The target was a bacterial cytoplasmic protein, or possibly one domain of it: MPTQPLDPLTAREHTSRHRDALEASALCGCFYCLTTFPPTEIQEWWDDETTAVCPHCGVDAIIGDSVVALTPEFLKAMQAYWFQD

The starting binder was an antibody Fv: VH: EVQLQESGPSLVKPSQTLSLTCSVTGDLVSRRGWSWIRKFPGNKLEYMGYIINIGKKYYHPSLKSRISITRDTSKNQYYLQLNSVTTEDTATYYCARLYLPYWGQGTSVTVSS VL: DIVLTQSPATLSVTPGDSVSLSCRASQSVKELLHWYQQKSHESPRLLIKYASTSFSGIPSRFSGSGSGTDFTLSINSVETEDFGMYFCQQNRGKIWTFGGGTKLEIK

Here is the predicted structure of the unmutated complex.
Amino acid sequence: MPTQPLDPLTAREHTSRHRDALEASALCGCFYCLTTFPPTEIQEWWDDETTAVCPHCGVDAIIGDSVVALTPEFLKAMQAYWFQD
Amino acid sequence: EVQLQESGPSLVKPSQTLSLTCSVTGDLVSRRGWSWIRKFPGNKLEYMGYIINIGKKYYHPSLKSRISITRDTSKNQYYLQLNSVTTEDTATYYCARLYLPYWGQGTSVTVSS
Amino acid sequence: DIVLTQSPATLSVTPGDSVSLSCRASQSVKELLHWYQQKSHESPRLLIKYASTSFSGIPSRFSGSGSGTDFTLSINSVETEDFGMYFCQQNRGKIWTFGGGTKLEIK
Repeated sequence: MPTQPLDPLTAREHTSRHRDALEASALCGCFYCLTTFPPTEIQEWWDDETTAVCPHCGVDAIIGDSVVALTPEFLKAMQAYWFQD
Repeated sequence: EVQLQESGPSLVKPSQTLSLTCSVTGDLVSRRGWSWIRKFPGNKLEYMGYIINIGKKYYHPSLKSRISITRDTSKNQYYLQLNSVTTEDTATYYCARLYLPYWGQGTSVTVSS
Repeated sequence: DIVLTQSPATLSVTPGDSVSLSCRASQSVKELLHWYQQKSHESPRLLIKYASTSFSGIPSRFSGSGSGTDFTLSINSVETEDFGMYFCQQNRGKIWTFGGGTKLEIK
């Protein structure tokens, strides 16, 4: 697992068209609803089957732990940056 | 494929309660957020409110005193209740999965004596 | 409320023309601005998400640009199936809002 942090803007490139990265992850996180789950829970894909939709809230706001240290603090920072919650 | 279908009355008298049902196929109501949106004459769209996957609800402040959104996961449906309607509530009502692409076909509701 | 102002209200064009539709937000929505098309008697269809990302299956003649408060939907070489209403929508604020729409009609 990578341990280096990403700032929320830089992390954006890993939040769409990212199926390979998600499938390489042990854990994925949604930065809209702040849930975490294994990539096998993802049932819906957009953008020619390359962008994940959150299985818990339905927002395309997923990032996998193959590209970022997936901590509660990181997910909250992403949520605040993108969604003002 | 996710599909949403609105059902309910097309005519409601002023001061009555408008009740609409959204029937969902291809997805589970318990696993997503769901919204009600309406389009007024003149093509103005308004998000009325939504319920998220854990059951928490959010309502437009102008409607907060008279709106209720609920769900029944065993029937795979969710509902809109709008109390004390006036002619200004005449609109086409849509159910939509929260966040982006899946909308019902819409149902036209007229509030008139 | 974040107010979205769309202009022009109506665009009359001939098929083959290229057009730009404007959406201006009363305060920054960053990139949380989406574009929908709605034809008569149909539900809205998502075209562009997050200001500039085309949704699955949308023809390449549609593109979006902008960030913050000023956003543009461009249609390169309008086709007859493109006539209808176009709405922008934001979900940055707690109250999610739509623009007033632009009607694209045949000249």

The site comprised a target loop running from V53 to D60, the acidic E44 and D47 flanking W46, and a helical patch of R12, Y81, W82 and F83 near the C-terminal tail. Residues were numbered sequentially along each chain, not by an antibody scheme. All structures and binding outcomes described here were predicted computationally, and none was measured.

The first mutant combined heavy-chain R31→S with light-chain L32→F. The arginine had only grazed target Q43 and P55 to C57, whereas the leucine had rested against target W82 and F83. With these swaps in place, the binder was predicted to underperform the starting design. It could not be placed reliably on the target, so crowding by the larger phenylalanine remained only a possible cause.

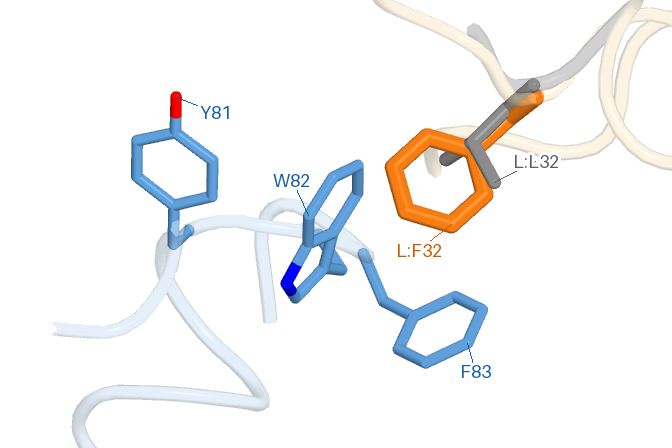
Light-chain L32→F is shown beside target Y81, W82 and F83, with the old side chain gray, the new one orange and target residues blue. Each close-up shows one of several predicted models, with close polar atoms joined by dashes; the text follows the consensus of the predictions, so the two can differ.

The next mutant carried light-chain L32→Y, again facing target W82 and F83, and light-chain S54→H, where the serine had brushed target R17 and D47. The model indicated that the pair weakened the interface. No dependable pose emerged. Both aromatic replacements for the leucine had now accompanied a setback, suggesting limited room, although neither was tested alone.

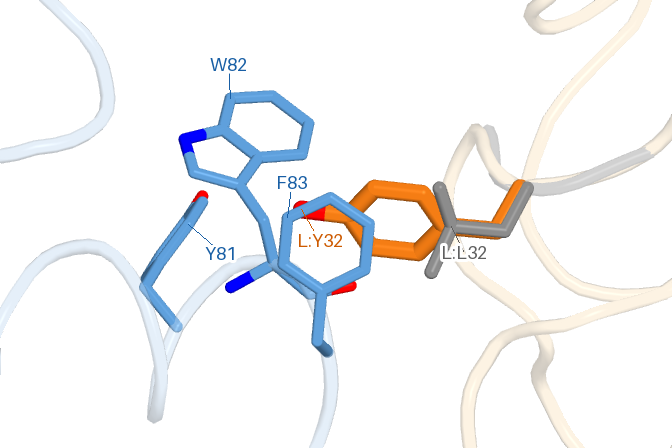
Light-chain L32→Y is shown with target Y81, W82 and F83.

Heavy-chain Y50→F and Y102→A replaced one tyrosine that had skimmed target Y32 and another that had leaned on and hydrogen-bonded to target E44. Predicted binding by this mutant trailed that of the starting design. Its contacts were uncertain, but alanine could supply neither the ring nor the hydroxyl that had met E44, a plausible cost.

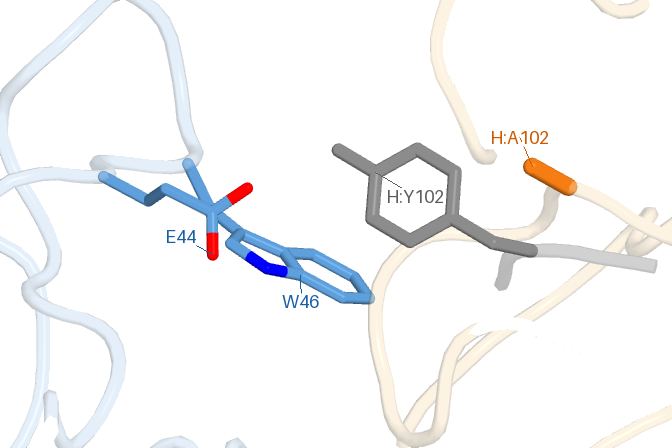
Heavy-chain Y102→A is shown with target E44 and W46.

Heavy-chain N53→L was paired with light-chain E31→W. The asparagine had lain against target H56 and hydrogen-bonded to its backbone; the glutamate had touched target W82 and formed a salt bridge with target R12. With both swaps present, the binder was expected to fall short of the starting design. No reliable pose was obtained, though neither hydrophobic replacement seemed suited to its predecessor's polar interaction.

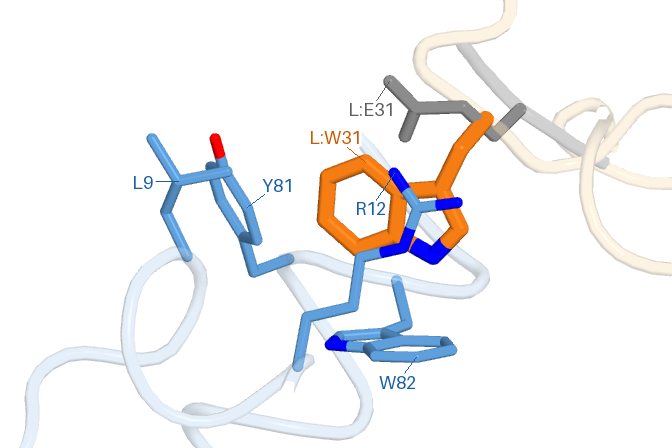
Light-chain E31→W is shown with target L9, R12, Y81 and W82.

Heavy-chain R31→S returned, now with light-chain F55→M. The arginine had made glancing contacts around target P55, and the phenylalanine had rested on target W46. According to the model, the interface stayed about as strong, and the starting design was retained. The serine only grazed P55, and the methionine found no steady partner. Heavy-chain N53 lost its hydrogen bond to target H56, while light-chain R92 replaced light-chain K30 in bonding to the target Y81 backbone. Neither swapped residue seemed essential, which pointed to L32→F as the likelier liability in the first mutant.

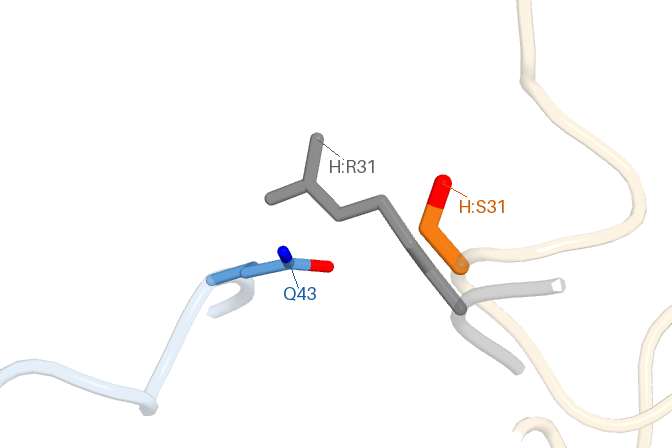
Heavy-chain R31→S is shown with target Q43.

Light-chain Y50→R and R92→L replaced a tyrosine that had touched and hydrogen-bonded to target D60 and an arginine that had lain against target F83. Computed binding fell below that of the starting design. Although arginine might have complemented the acidic D60, there was no trustworthy pose to show this or to explain the result.

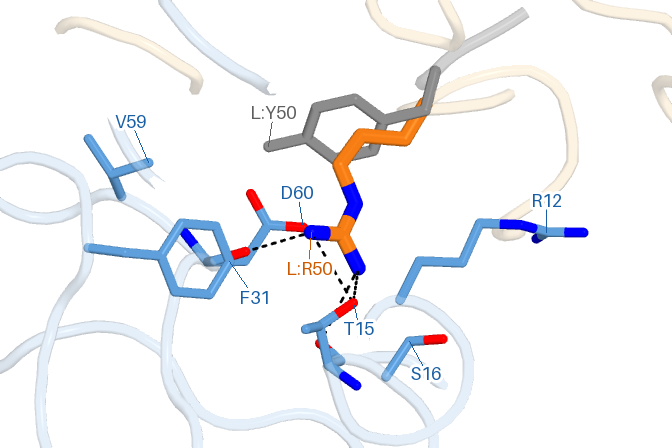
Light-chain Y50→R is shown with target residues including R12, V59 and D60.

Heavy-chain R31→N and N53→Q altered the arginine loosely bordering target Q43 and P55 to C57, and the asparagine bonded to the target H56 backbone. So modified, the binder was predicted to do worse than the starting design. Its placement was unresolved. Glutamine's extra methylene may have mispositioned the amide, but the two swaps were not separated.

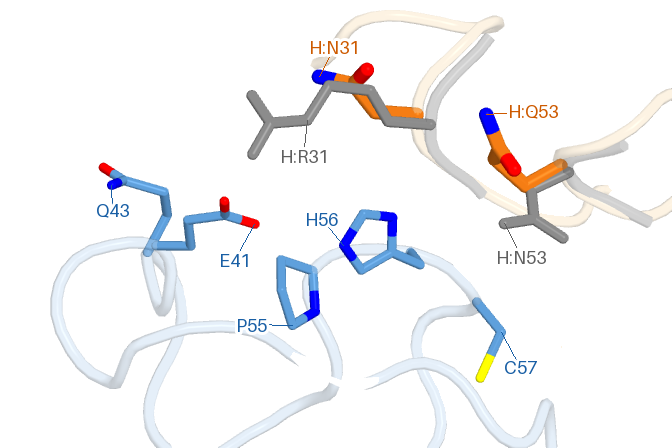
Heavy-chain R31→N and N53→Q are shown with target E41, Q43, P55, H56 and C57.

Light-chain K30→S and E31→H changed neighbours that had, respectively, hydrogen-bonded to the target Y81 backbone and paired with target R12. The model reported a weaker interface than the starting design's. The new contacts could not be established; losing the negative charge opposite R12 was a possible cause, consistent with the mutant containing E31→W.

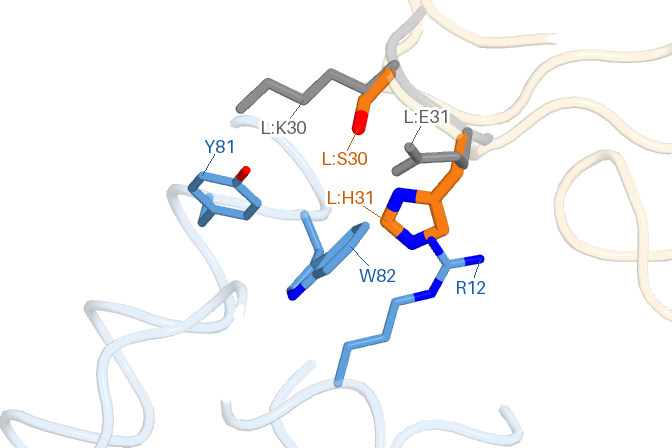
Light-chain K30→S and E31→H are shown with target R12, Y81 and W82.

Heavy-chain Y99→V and light-chain R92→G shrank residues that had contacted target V59 and F83, respectively. Modelled binding lagged behind that of the starting design. Without a credible pose, the cause could not be traced to either position.

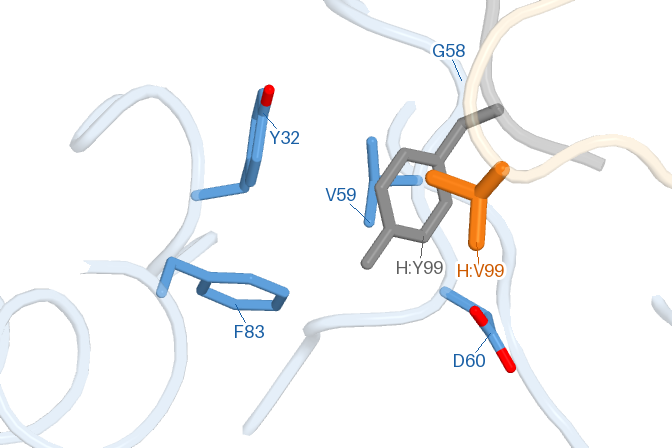
Heavy-chain Y99→V is shown with target Y32, G58, V59, D60 and F83.

Heavy-chain R32→Y came with light-chain E31→D. The arginine had hydrogen-bonded to the target P55 backbone, and the glutamate had engaged target R12 and W82. With these swaps in place, the binder was predicted to outbind the starting design by a wide margin, and it became the best design so far.

The new tyrosine lay across target V53, C54, P55 and G58, with a main-chain hydrogen bond to P55, while the aspartate preserved the R12 salt bridge. Heavy-chain G33 gained a backbone hydrogen bond with target C57, which heavy-chain I52 now also touched. Some contacts lapsed, including heavy-chain P101 with target W46 and the hydrogen bond from heavy-chain Y102 to target E44. A closer fit to the loop probably outweighed these losses, although neither swap could be credited alone.

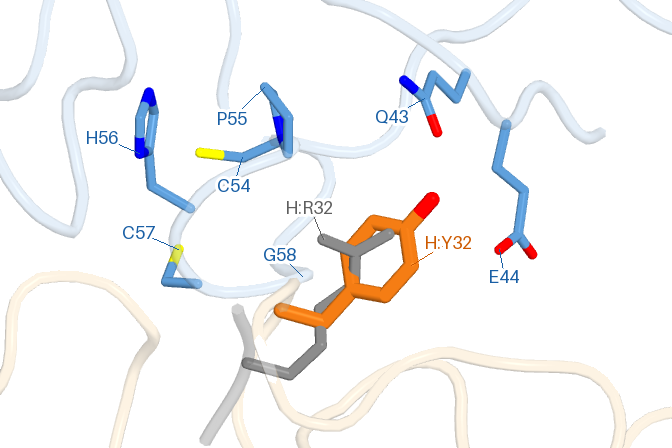
Heavy-chain R32→Y is shown with target Q43, E44 and C54 to G58.

Light-chain G93→K and W96→S were added to that design. The glycine had scarcely reached target Q84, whereas the tryptophan had pressed against and hydrogen-bonded to target Y32. The model indicated a stronger interface, and both swaps were carried forward. The lysine only brushed target Q84 and D85, and the serine had no steady contact. Elsewhere, the heavy-chain P101 and Y102 interactions returned, and light-chain K49 regained a salt bridge with target D47, while some loop contacts were lost. Contacts at the swapped positions did not explain the gain; removing the bulky tryptophan may have let the Fv settle differently.

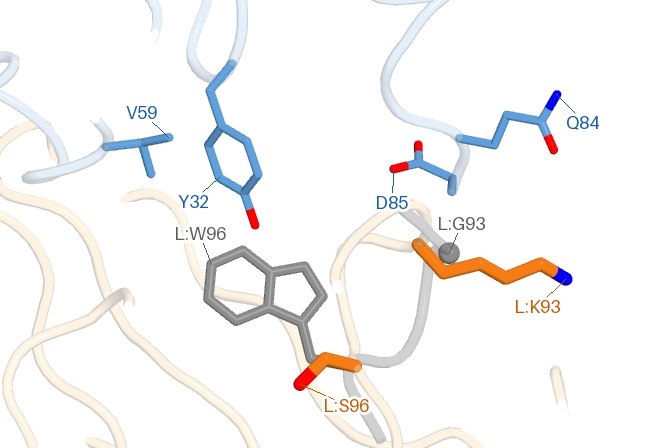
Light-chain G93→K and W96→S are shown with target Y32, V59, Q84 and D85.

Heavy-chain R97→L and the light-chain framework swap K49→T replaced an arginine salt-bridged to target E44 and a lysine salt-bridged to target D47 and D60. Predicted binding fell far behind that of the best design so far. No reliable pose was found. Neutral side chains presumably left the acidic patch without countercharges, though each swap's share was unknown.

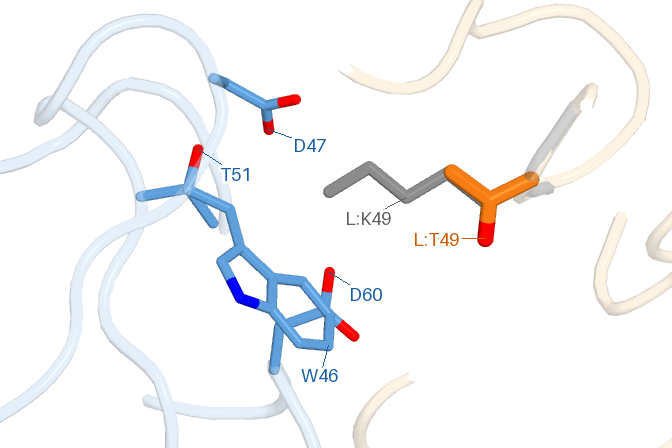
Light-chain K49→T is shown with target W46, D47, T51 and D60.

Heavy-chain Y99→R and light-chain K93→F replaced the tyrosine on target V59 and the lysine near target Q84 and D85. Carrying both, the binder was expected to perform far worse than the best design so far. The arginine contacted target Y32 and V59, and the phenylalanine grazed Q84. However, heavy-chain Y32 no longer rested on target P55, and hydrogen bonds from heavy-chain N53 to target H56 and light-chain K94 to target Q84 disappeared. A charge beside the nonpolar V59, or its removal near the acidic tail, may have been responsible.

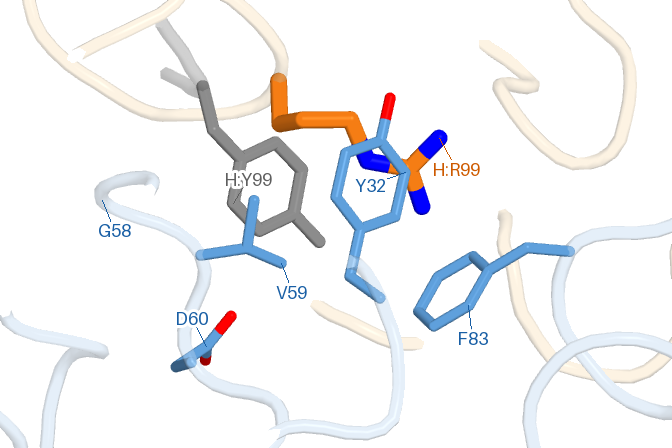
Heavy-chain Y99→R is shown with target Y32, G58, V59, D60 and F83.

Heavy-chain L98→Y and light-chain L32→R replaced leucines that had sat against target C57 and F83, respectively. In the model, the pair greatly weakened the interface relative to the best design so far. The tyrosine hydrogen-bonded to target Y32, and the arginine reached target W82 and F83 but lay close to the likewise positive target R12. Backbone hydrogen bonds to target C57 and Q84 were lost. Charge repulsion and extra bulk beside the loop were both plausible causes.

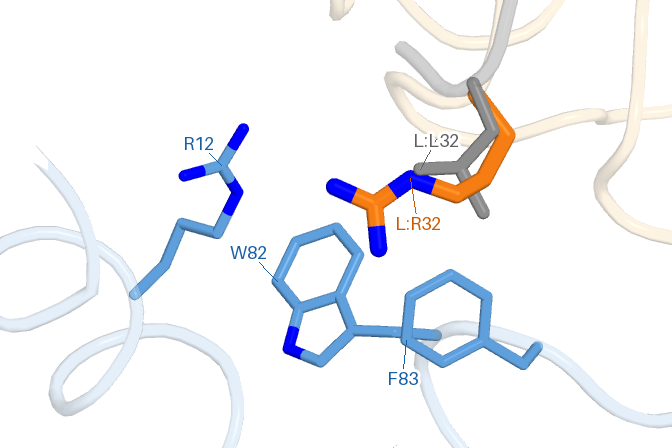
Light-chain L32→R is shown with target R12, W82 and F83.

Heavy-chain Y58→E and Y99→P replaced one tyrosine with no steady target contact and another resting on target V59. Predicted binding far surpassed that of the best design so far, and both swaps were kept. The proline touched target W46 as well as V59, while the glutamate found no steady partner. Light-chain K49 also settled against W46, and heavy-chain Y32 regained target V53. Proline may have stiffened its loop in a shape suited to this hydrophobic surface, as valine and arginine would not, but a contribution from Y58→E was not excluded.

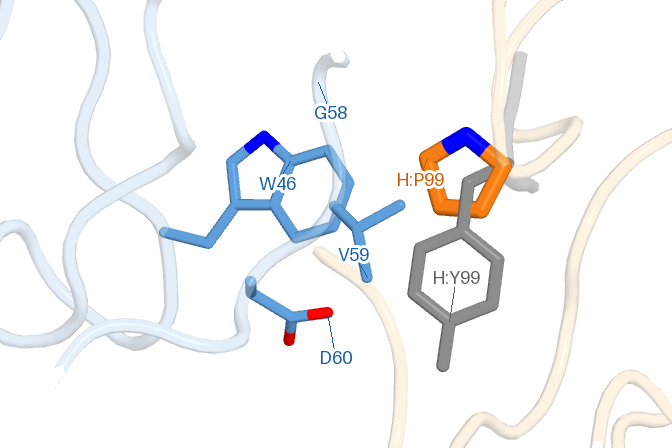
Heavy-chain Y99→P is shown with target W46, G58, V59 and D60.

This mutant was the best overall, with a confidently modelled interface and predicted binding far better than at the start. It carried heavy-chain R32→Y, Y58→E and Y99→P, and light-chain E31→D, G93→K and W96→S.

Its sequence was: VH: EVQLQESGPSLVKPSQTLSLTCSVTGDLVSRYGWSWIRKFPGNKLEYMGYIINIGKKEYHPSLKSRISITRDTSKNQYYLQLNSVTTEDTATYYCARLPLPYWGQGTSVTVSS VL: DIVLTQSPATLSVTPGDSVSLSCRASQSVKDLLHWYQQKSHESPRLLIKYASTSFSGIPSRFSGSGSGTDFTLSINSVETEDFGMYFCQQNRKKISTFGGGTKLEIK

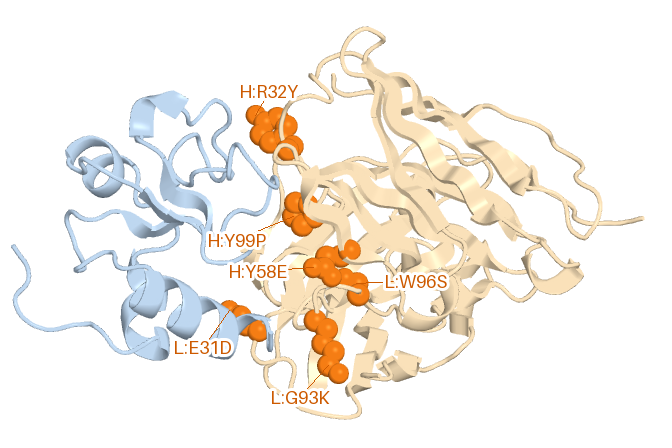
The final complex is shown with the target pale blue, the binder pale orange and side chains differing from the start as orange spheres.

Since every mutant carried paired swaps, preferences at single positions remained inferences. Along target V53 to V59, the predictions favored close packing and backbone hydrogen bonds: an aromatic ring at heavy-chain position 32, supported by heavy-chain G33, N53 and L98, and a compact proline at heavy-chain position 99 spanning target W46 and V59. They also favored complementary charges, with heavy-chain R97 opposite target E44, light-chain K49 opposite target D47 and D60, and an acidic light-chain residue 31 opposite target R12. Light-chain Y50 supplied a hydrogen bond to D60, and leucine at light-chain position 32 suited target W82 and F83, while a large ring at light-chain position 96 appeared unnecessary. The changes to avoid, by these predictions, were neutralizing the salt-bridging residues, placing an aromatic or positive side chain at light-chain position 32, and introducing bulk at heavy-chain position 98 or positive charge at heavy-chain position 99.